# Side-chain substitutions in an antibody Fv against an HU protein

The target was an HU family DNA-binding protein from Lactobacillus taiwanensis.

Target sequence: MATIGKKELVKLIAAKMNTTQIEADKFVNTFIDVIESQVAEGNRVRLIGFGSFDKRDRGARRGLDIRSGKPITIPATTVPAFTSGLEFRKKVKKIAEESK

Starting Fv, numbered sequentially along each chain: VH: EVQLQQSGAELVKPGASVKLSCTASGFTITSSEMHWVKQRPEQGLEWIGRIYPSSGYTKYDPKFQGKATITADTSSNAAYLQLSSLTSEDTAVYFCARQGAYYNYWGQGTLVTVSS VL: DIVLTQSPASLAVSLGQRATISCRASESLQIAELNYLHWYQQKPGQPPKLLIYRGSELKSGIPTRFSGSGSRTDFTLTINPVEADDVATYYCQQLLGSPVAFGGGTKLEIK

Predicted complex (target, then binder):
Amino acid sequence: MATIGKKELVKLIAAKMNTTQIEADKFVNTFIDVIESQVAEGNRVRLIGFGSFDKRDRGARRGLDIRSGKPITIPATTVPAFTSGLEFRKKVKKIAEESK
Amino acid sequence: EVQLQQSGAELVKPGASVKLSCTASGFTITSSEMHWVKQRPEQGLEWIGRIYPSSGYTKYDPKFQGKATITADTSSNAAYLQLSSLTSEDTAVYFCARQGAYYNYWGQGTLVTVSS
Amino acid sequence: DIVLTQSPASLAVSLGQRATISCRASESLQIAELNYLHWYQQKPGQPPKLLIYRGSELKSGIPTRFSGSGSRTDFTLTINPVEADDVATYYCQQLLGSPVAFGGGTKLEIK
């Protein structure tokens, strides 16, 4: 198993598109920035076949203070989320089957 | 069972066009990249190009720009290779292939013979 | 464009001996310790068949007498011992960059 960081992802994209790493880096940075800003504004970014990015509200919940062991209320919060698309899930399943 | 079934052999005249088909069964082509590969008689393998059927996006080897057009039809679950302005250099077997981590499935090949 | 130089173009080997085929890439095929180099076997009238993927991984169902080694720009396919069923042409393929490229092929014969 390999970990593909941003640097490695940029190299893969540049190679596959046959373009420079500088151009691929610009695209990756901009892609991330646009998704983050749209989701932060409360919009959903849907890439059919791949998945959707949106934010989800998490209700207030009970927790435990690690230091004291006392019960606490963890306040409601909003988190970003990714939901994978059907075609993406199919690709992951097929490749796993091929590797066995 | 995954299969790629290609259309039958073609005998065509110089200057004509031909369209080859590659029909998939056992998977939906929109979940994969589809590639086309040329092999001239007793020669090696040459990559022509690929298509992402979900979007229709294509990429070609520059040698085949203007010669080859790759399309896909999701309703028929097929990819197509059109070759234009045929010459004797186009006489070859043409393979389609599905890409996973490598070309995990290949069609049986279609022989195109360009003859006056 | 990434060019693959495969050698030798043809190779005659006695049954039971070792065959070694080289593939050299004009640019490194390694990203994050993964090598995007694959080996195929092709017999006349048939499409290519995968043997080795990512430089060294044996495809399920392929005999263990096939092995792949190397990294970055230099890769080797080894067949040991060679059997009669191995008469074929062998190709390396880079599946990292566009255009995709194949090596020129190596015809293996039994002498």

All structures and outcomes here were computed, with no affinity measurements behind them.

## Step 1: VH F27L + VL Y36N

VH F27L + VL Y36N gave a large predicted loss against the starting design, which remained the running best. VH F27 in CDR-H1 had grazed target K94, while VL Y36 in CDR-L1 had rested on target L12. The variant could not be placed reliably. Small, polar asparagine may have covered that leucine poorly, although both aromatic rings were removed at once.

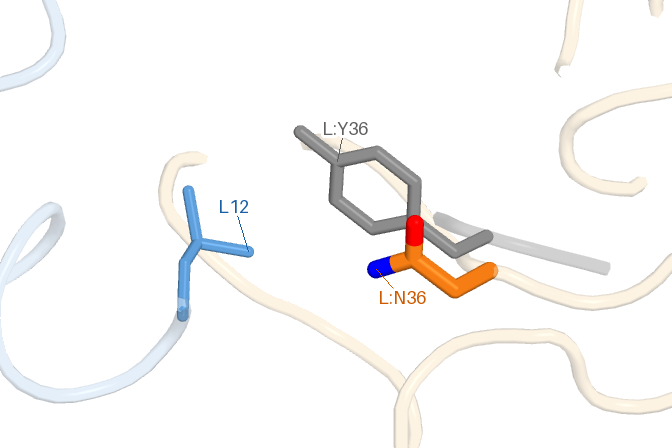
VL Y36N beside target L12, with the old side chain gray, the new one orange and the target blue. In every panel, a dashed line is a polar contact in that particular model; the discussion ignores those that don't recur across predictions.

## Step 2: VH F27W + VL L96D

VH F27W + VL L96D scored far below the running best and was dropped. VL L96 in CDR-L3 had lain against target A15, whose methyl group cannot compensate a buried charge. Aspartate was therefore a plausible culprit, but without a dependable pose, crowding by tryptophan near target K94 could not be excluded.

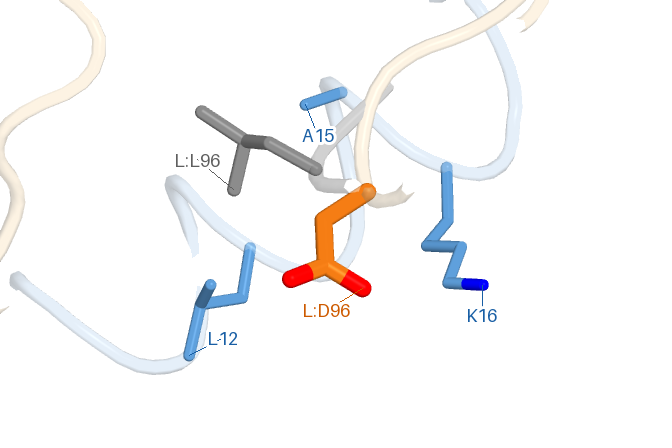
VL L96D with target L12, A15 and K16.

## Step 3: VH Y102K + VL G97V

VH Y102K + VL G97V was discarded after a large predicted loss. VH Y102 in CDR-H3 had only brushed target E98, as VL G97 in CDR-L3 had brushed target A15, and no trustworthy complex emerged afterwards. Such faint contacts did not explain the size of the loss.

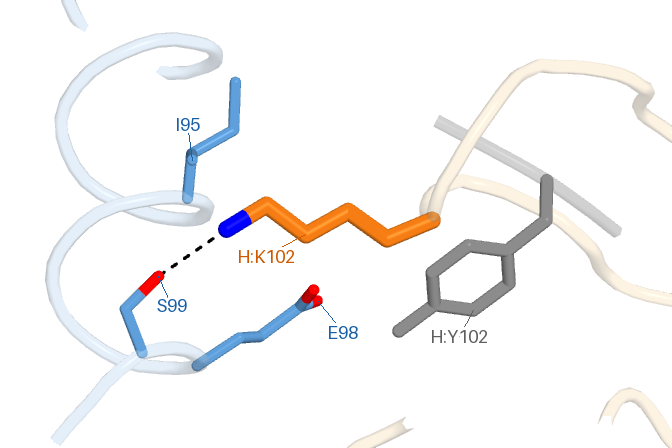
VH Y102K near target I95, E98 and S99.

## Step 4: VH Y105R + VL L96M

VH Y105R + VL L96M scored about level with the running best and was not kept. At VH 105 in CDR-H3, arginine turned a marginal contact with target E98 into a salt bridge. Flexible, nonpolar VL M96 sat against target A15 as leucine had. The new charge pair brought no evident net benefit, perhaps because water competes for such groups.

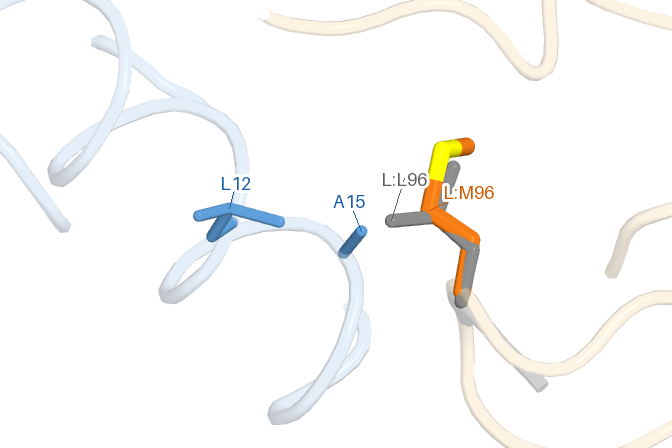
VL L96M alongside target L12 and A15.

## Step 5: VH S32G + VL I31L

VH S32G + VL I31L produced a large predicted loss, leaving the running best unchanged. VH S32 in CDR-H1 had scarcely reached target K91, whereas VL I31 in CDR-L1 had nestled among E8, K11 and L12 on a target helix. The variant's placement was uncertain. Leucine branches farther from the backbone than isoleucine and may have fitted less well, or glycine may have loosened CDR-H1.

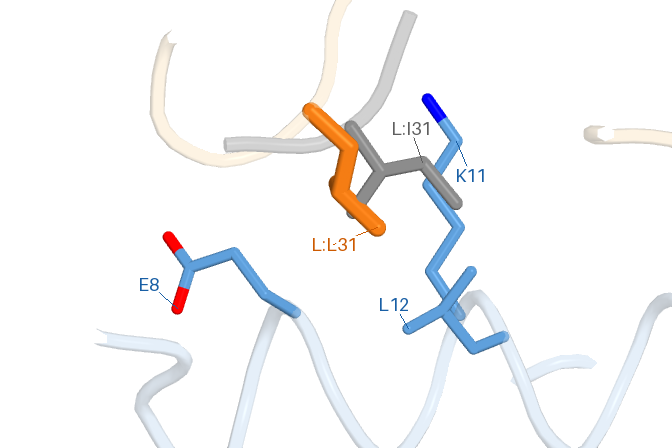
VL I31L with target E8, K11 and L12.

## Step 6: VH K59F + VH Y103F

VH K59F + VH Y103F scored above the starting design and became the running best. In CDR-H2, VH K59 had hydrogen-bonded to the backbone of target M17; phenylalanine instead lay against N18 in the adjoining target loop. VH 103 in CDR-H3 made no lasting contact with either side chain. This suggested that a flat ring suited the N18 surface, though the pair did not isolate it.

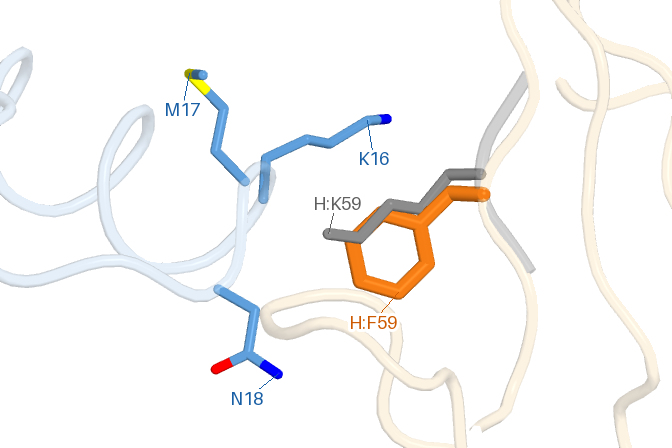
VH K59F near target K16, M17 and N18.

## Step 7: VH F59K + VH Q99L

VH F59K + VH Q99L brought a predicted loss and was set aside. Restoring lysine exchanged the packing on target N18 for the earlier bond to target M17, while VH L99 gave up glutamine's slight contact with target K16.

Elsewhere, VH S31 and VH F103 gained contacts with target K91, and VH Y102 with target I95. VH R98 left the like-charged target K94, but both it and VH N104 lost their bonds to target E98. With so much rearranged, no single cause stood out.

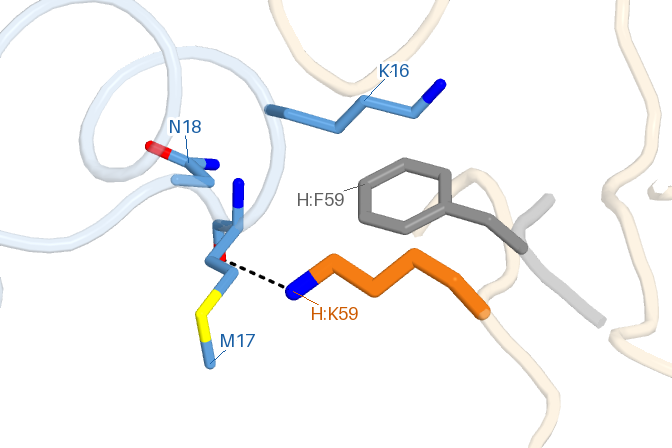
VH F59K beside target K16, M17 and N18.

## Step 8: VH F59L + VL I31L

VH F59L + VL I31L scored far below the running best and was rejected. It replaced both the ring on target N18 and the isoleucine among target E8, K11 and L12, leaving no credible pose. The resemblance to step 5 cast suspicion on VL I31L without clearing its partner.

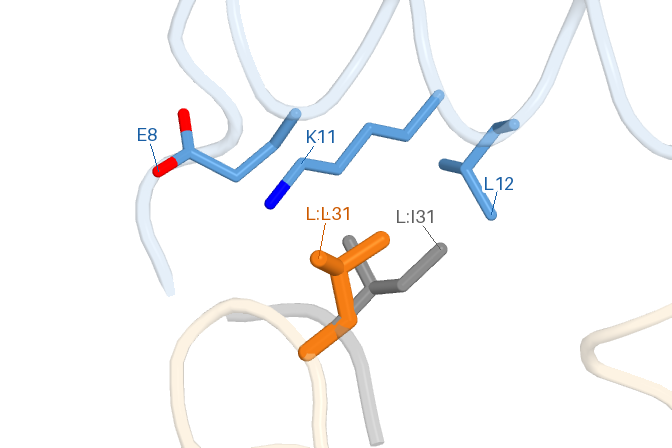
VL I31L and target residues E8, K11 and L12.

## Step 9: VH F59K + VL S98I

A predicted loss followed VH F59K + VL S98I, so the running best stood. VL S98 in CDR-L3 had hydrogen-bonded with target A15, K16 and N18. Isoleucine kept only the backbone bond to A15 and packed against target K16, M17 and N18. VH K59 left target N18 and hardly reached M17, while VH R50 and VH N104 lost packing on target K16 and E98, respectively. The added nonpolar surface apparently did not repay these losses.

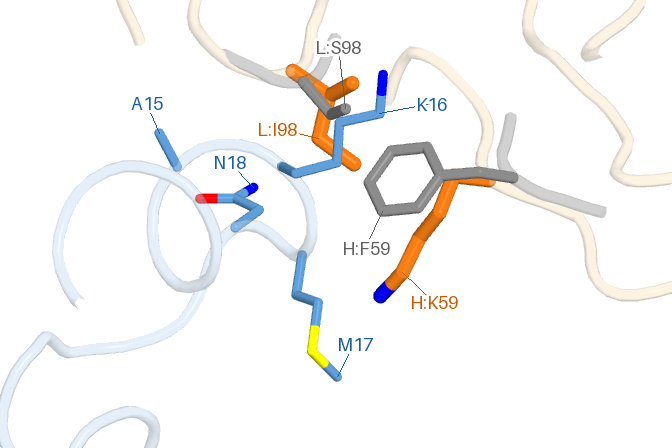
VL S98I + VH F59K with target A15, K16, M17 and N18.

## Step 10: VH R98L + VH G100V

VH R98L + VH G100V yielded a predicted gain and was carried forward. In CDR-H3, VH R98 had formed a salt bridge with target E98 but also sat near positively charged target K94; leucine engaged neither steadily. VH G100 had skimmed target I95 and E98, whereas valine packed against target K91 and I95. VH A101 also reached target I95, and VH Y105 hydrogen-bonded to target E98. Reduced repulsion and better nonpolar coverage may both have helped.

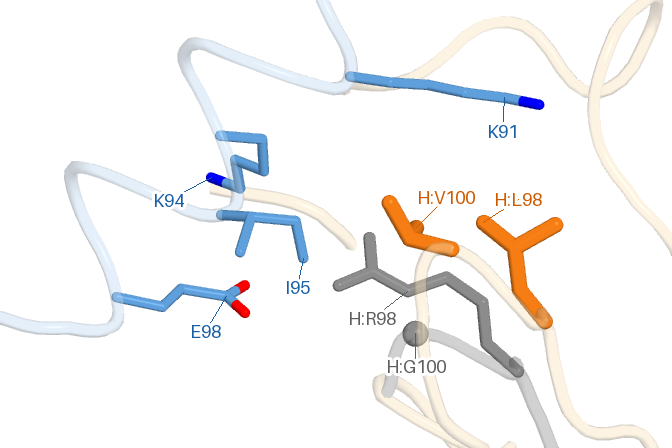
VH G100V + VH R98L with target K91, K94, I95 and E98.

## Step 11: VH R50K + VL I31L

VH R50K + VL I31L was abandoned after a large predicted loss. VH R50 in CDR-H2 had lain along target K16 and bonded to its backbone, which lysine might not reproduce without arginine's broad guanidinium group. However, VL I31L again accompanied an unresolved pose, so a poorer fit at target E8, K11 and L12 might have sufficed.

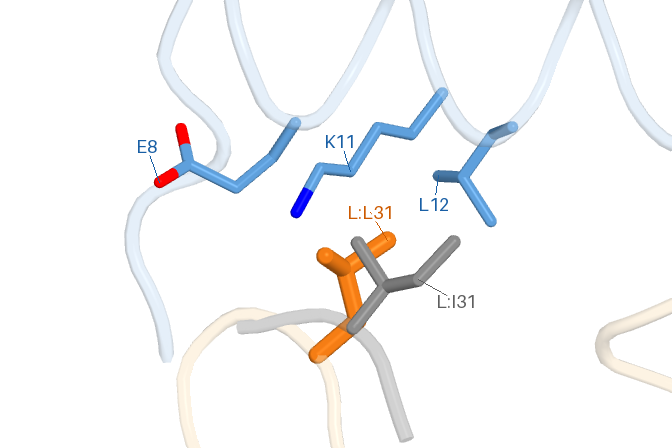
VL I31L next to target E8, K11 and L12.

## Step 12: VH Y102M + VH N104P

VH Y102M + VH N104P scored above the running best and replaced it. VH Y102 had lacked a stable contact, but methionine settled on hydrophobic target I95. Proline surrendered the hydrogen bond from VH N104 to target E98 and made no steady contact itself. Meanwhile, VH F103 gained packing on target I95 and E98, and VL K59 in CDR-L2 formed a salt bridge with that glutamate. Proline may have shaped CDR-H3 favorably, though its effect was inseparable from methionine's.

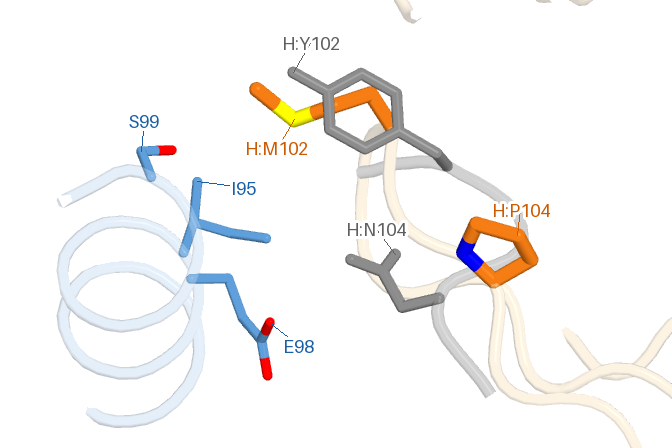
VH Y102M + VH N104P near target I95, E98 and S99.

## Step 13: VH V100S + VH F103H

VH V100S + VH F103H led to a large predicted loss and was not retained. VH V100 had by then only lightly touched target K91 and I95; serine grazed target E98 instead. Histidine kept phenylalanine's packing on target E98 but not on I95. The VH S31 backbone bond to target K91 and the VL K59 salt bridge also disappeared. More polar side chains probably suited this hydrophobic patch poorly.

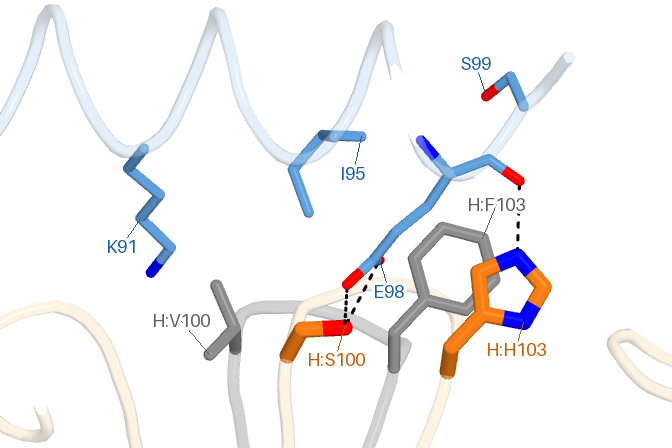
VH F103H + VH V100S with target K91, I95, E98 and S99.

## Step 14: VL L96I + VL G97V

VL L96I + VL G97V scored below the running best, which stayed in place. VL 96 traded its packing on target A15 for a backbone hydrogen bond with target K16, while VL V97 covered the alanine that glycine had merely brushed. The contacts alone did not explain the loss; adjacent beta-branched residues may have strained CDR-L3.

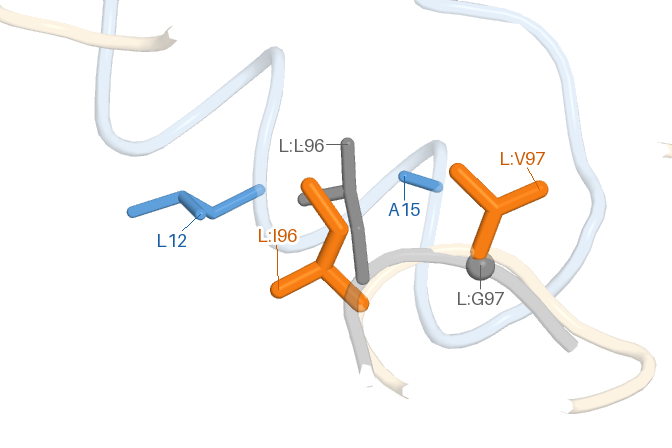
VL L96I + VL G97V beside target L12 and A15.

## Step 15: VH F103S + VL S98H

VH F103S + VL S98H showed a large predicted loss and was discarded. VH S103 hydrogen-bonded to target E98 in place of the ring's packing on I95 and E98. VL H98 leaned on target N18 but lost serine's hydrogen bonds. VH M102 and VH R50 stopped packing on target I95 and K16, respectively, although VH F27 gained target K91. Disruption of either patch could have accounted for the outcome.

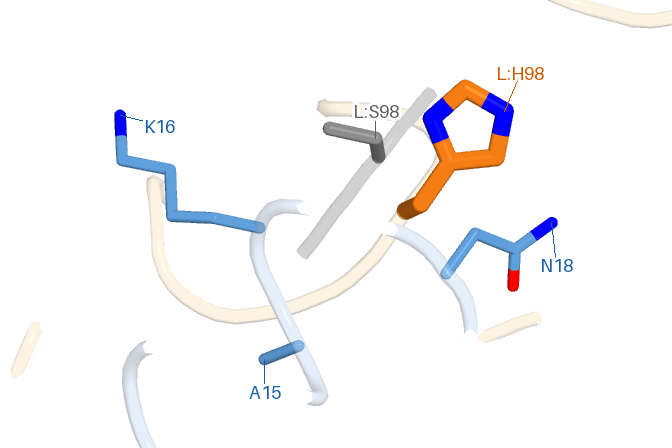
VL S98H near target A15, K16 and N18.

## Step 16: VH F27L + VL L96V

VH F27L + VL L96V scored below the running best and was not adopted. VH F27 had rested against target K94, a contact leucine did not sustain. VL V96 only skimmed target L12, A15 and K16, where leucine had packed on A15. Both smaller side chains seemed to lack reach.

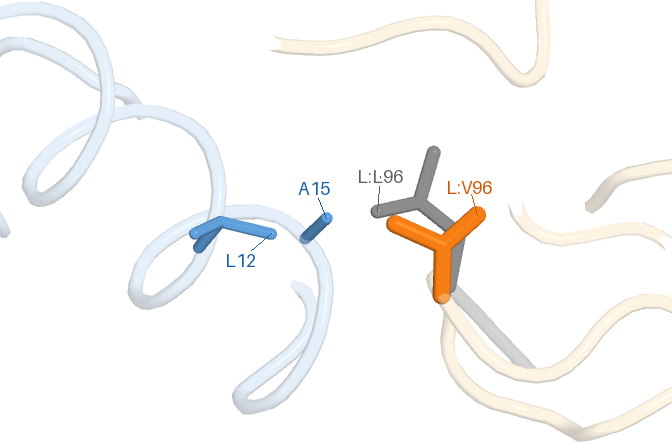
VL L96V with target L12 and A15.

## The final design and what the predictions favored

The overall best came from step 12 and scored far above the start, with a moderately confident predicted interface. It carried VH K59F + VH R98L + VH G100V + VH Y102M + VH Y103F + VH N104P, with VL unchanged.

Final sequence: VH: EVQLQQSGAELVKPGASVKLSCTASGFTITSSEMHWVKQRPEQGLEWIGRIYPSSGYTFYDPKFQGKATITADTSSNAAYLQLSSLTSEDTAVYFCALQVAMFPYWGQGTLVTVSS VL: DIVLTQSPASLAVSLGQRATISCRASESLQIAELNYLHWYQQKPGQPPKLLIYRGSELKSGIPTRFSGSGSRTDFTLTINPVEADDVATYYCQQLLGSPVAFGGGTKLEIK

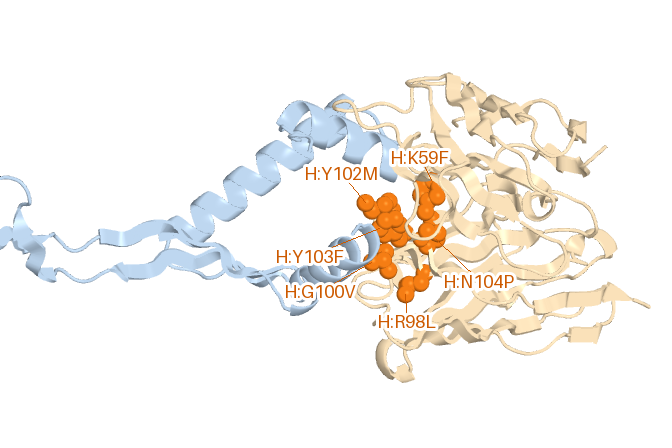
The whole final complex, with the target pale blue, the binder pale orange and side chains differing from the start as orange spheres.

On the target's C-terminal helix, the predictions favored nonpolar coverage of I95 by VH A101, VH M102 and VH F103. Around that patch, target E98 took a hydrogen bond from VH Y105 and a salt bridge from VL K59, target K94 met the VH F27 ring, and target K91 bonded to the VH S31 backbone.

Toward the target's N-terminus, they favored closely fitted shapes: VL I31 among target E8, K11 and L12, aromatic VL Y36 on L12, leucine or perhaps methionine at VL 96 on A15, and aromatic VH F59 on N18. Acidic VH E33 paired with target K16, while VH R50 and small, polar VL S98 bonded to its backbone.

Because substitutions came in pairs, individual preferences remained inferences. The predictions argued against leucine at VL 31, charge or beta branching at VL 96, bulk at VL 97 or VL 98, positive charge beside target K94, and polar replacements around target I95.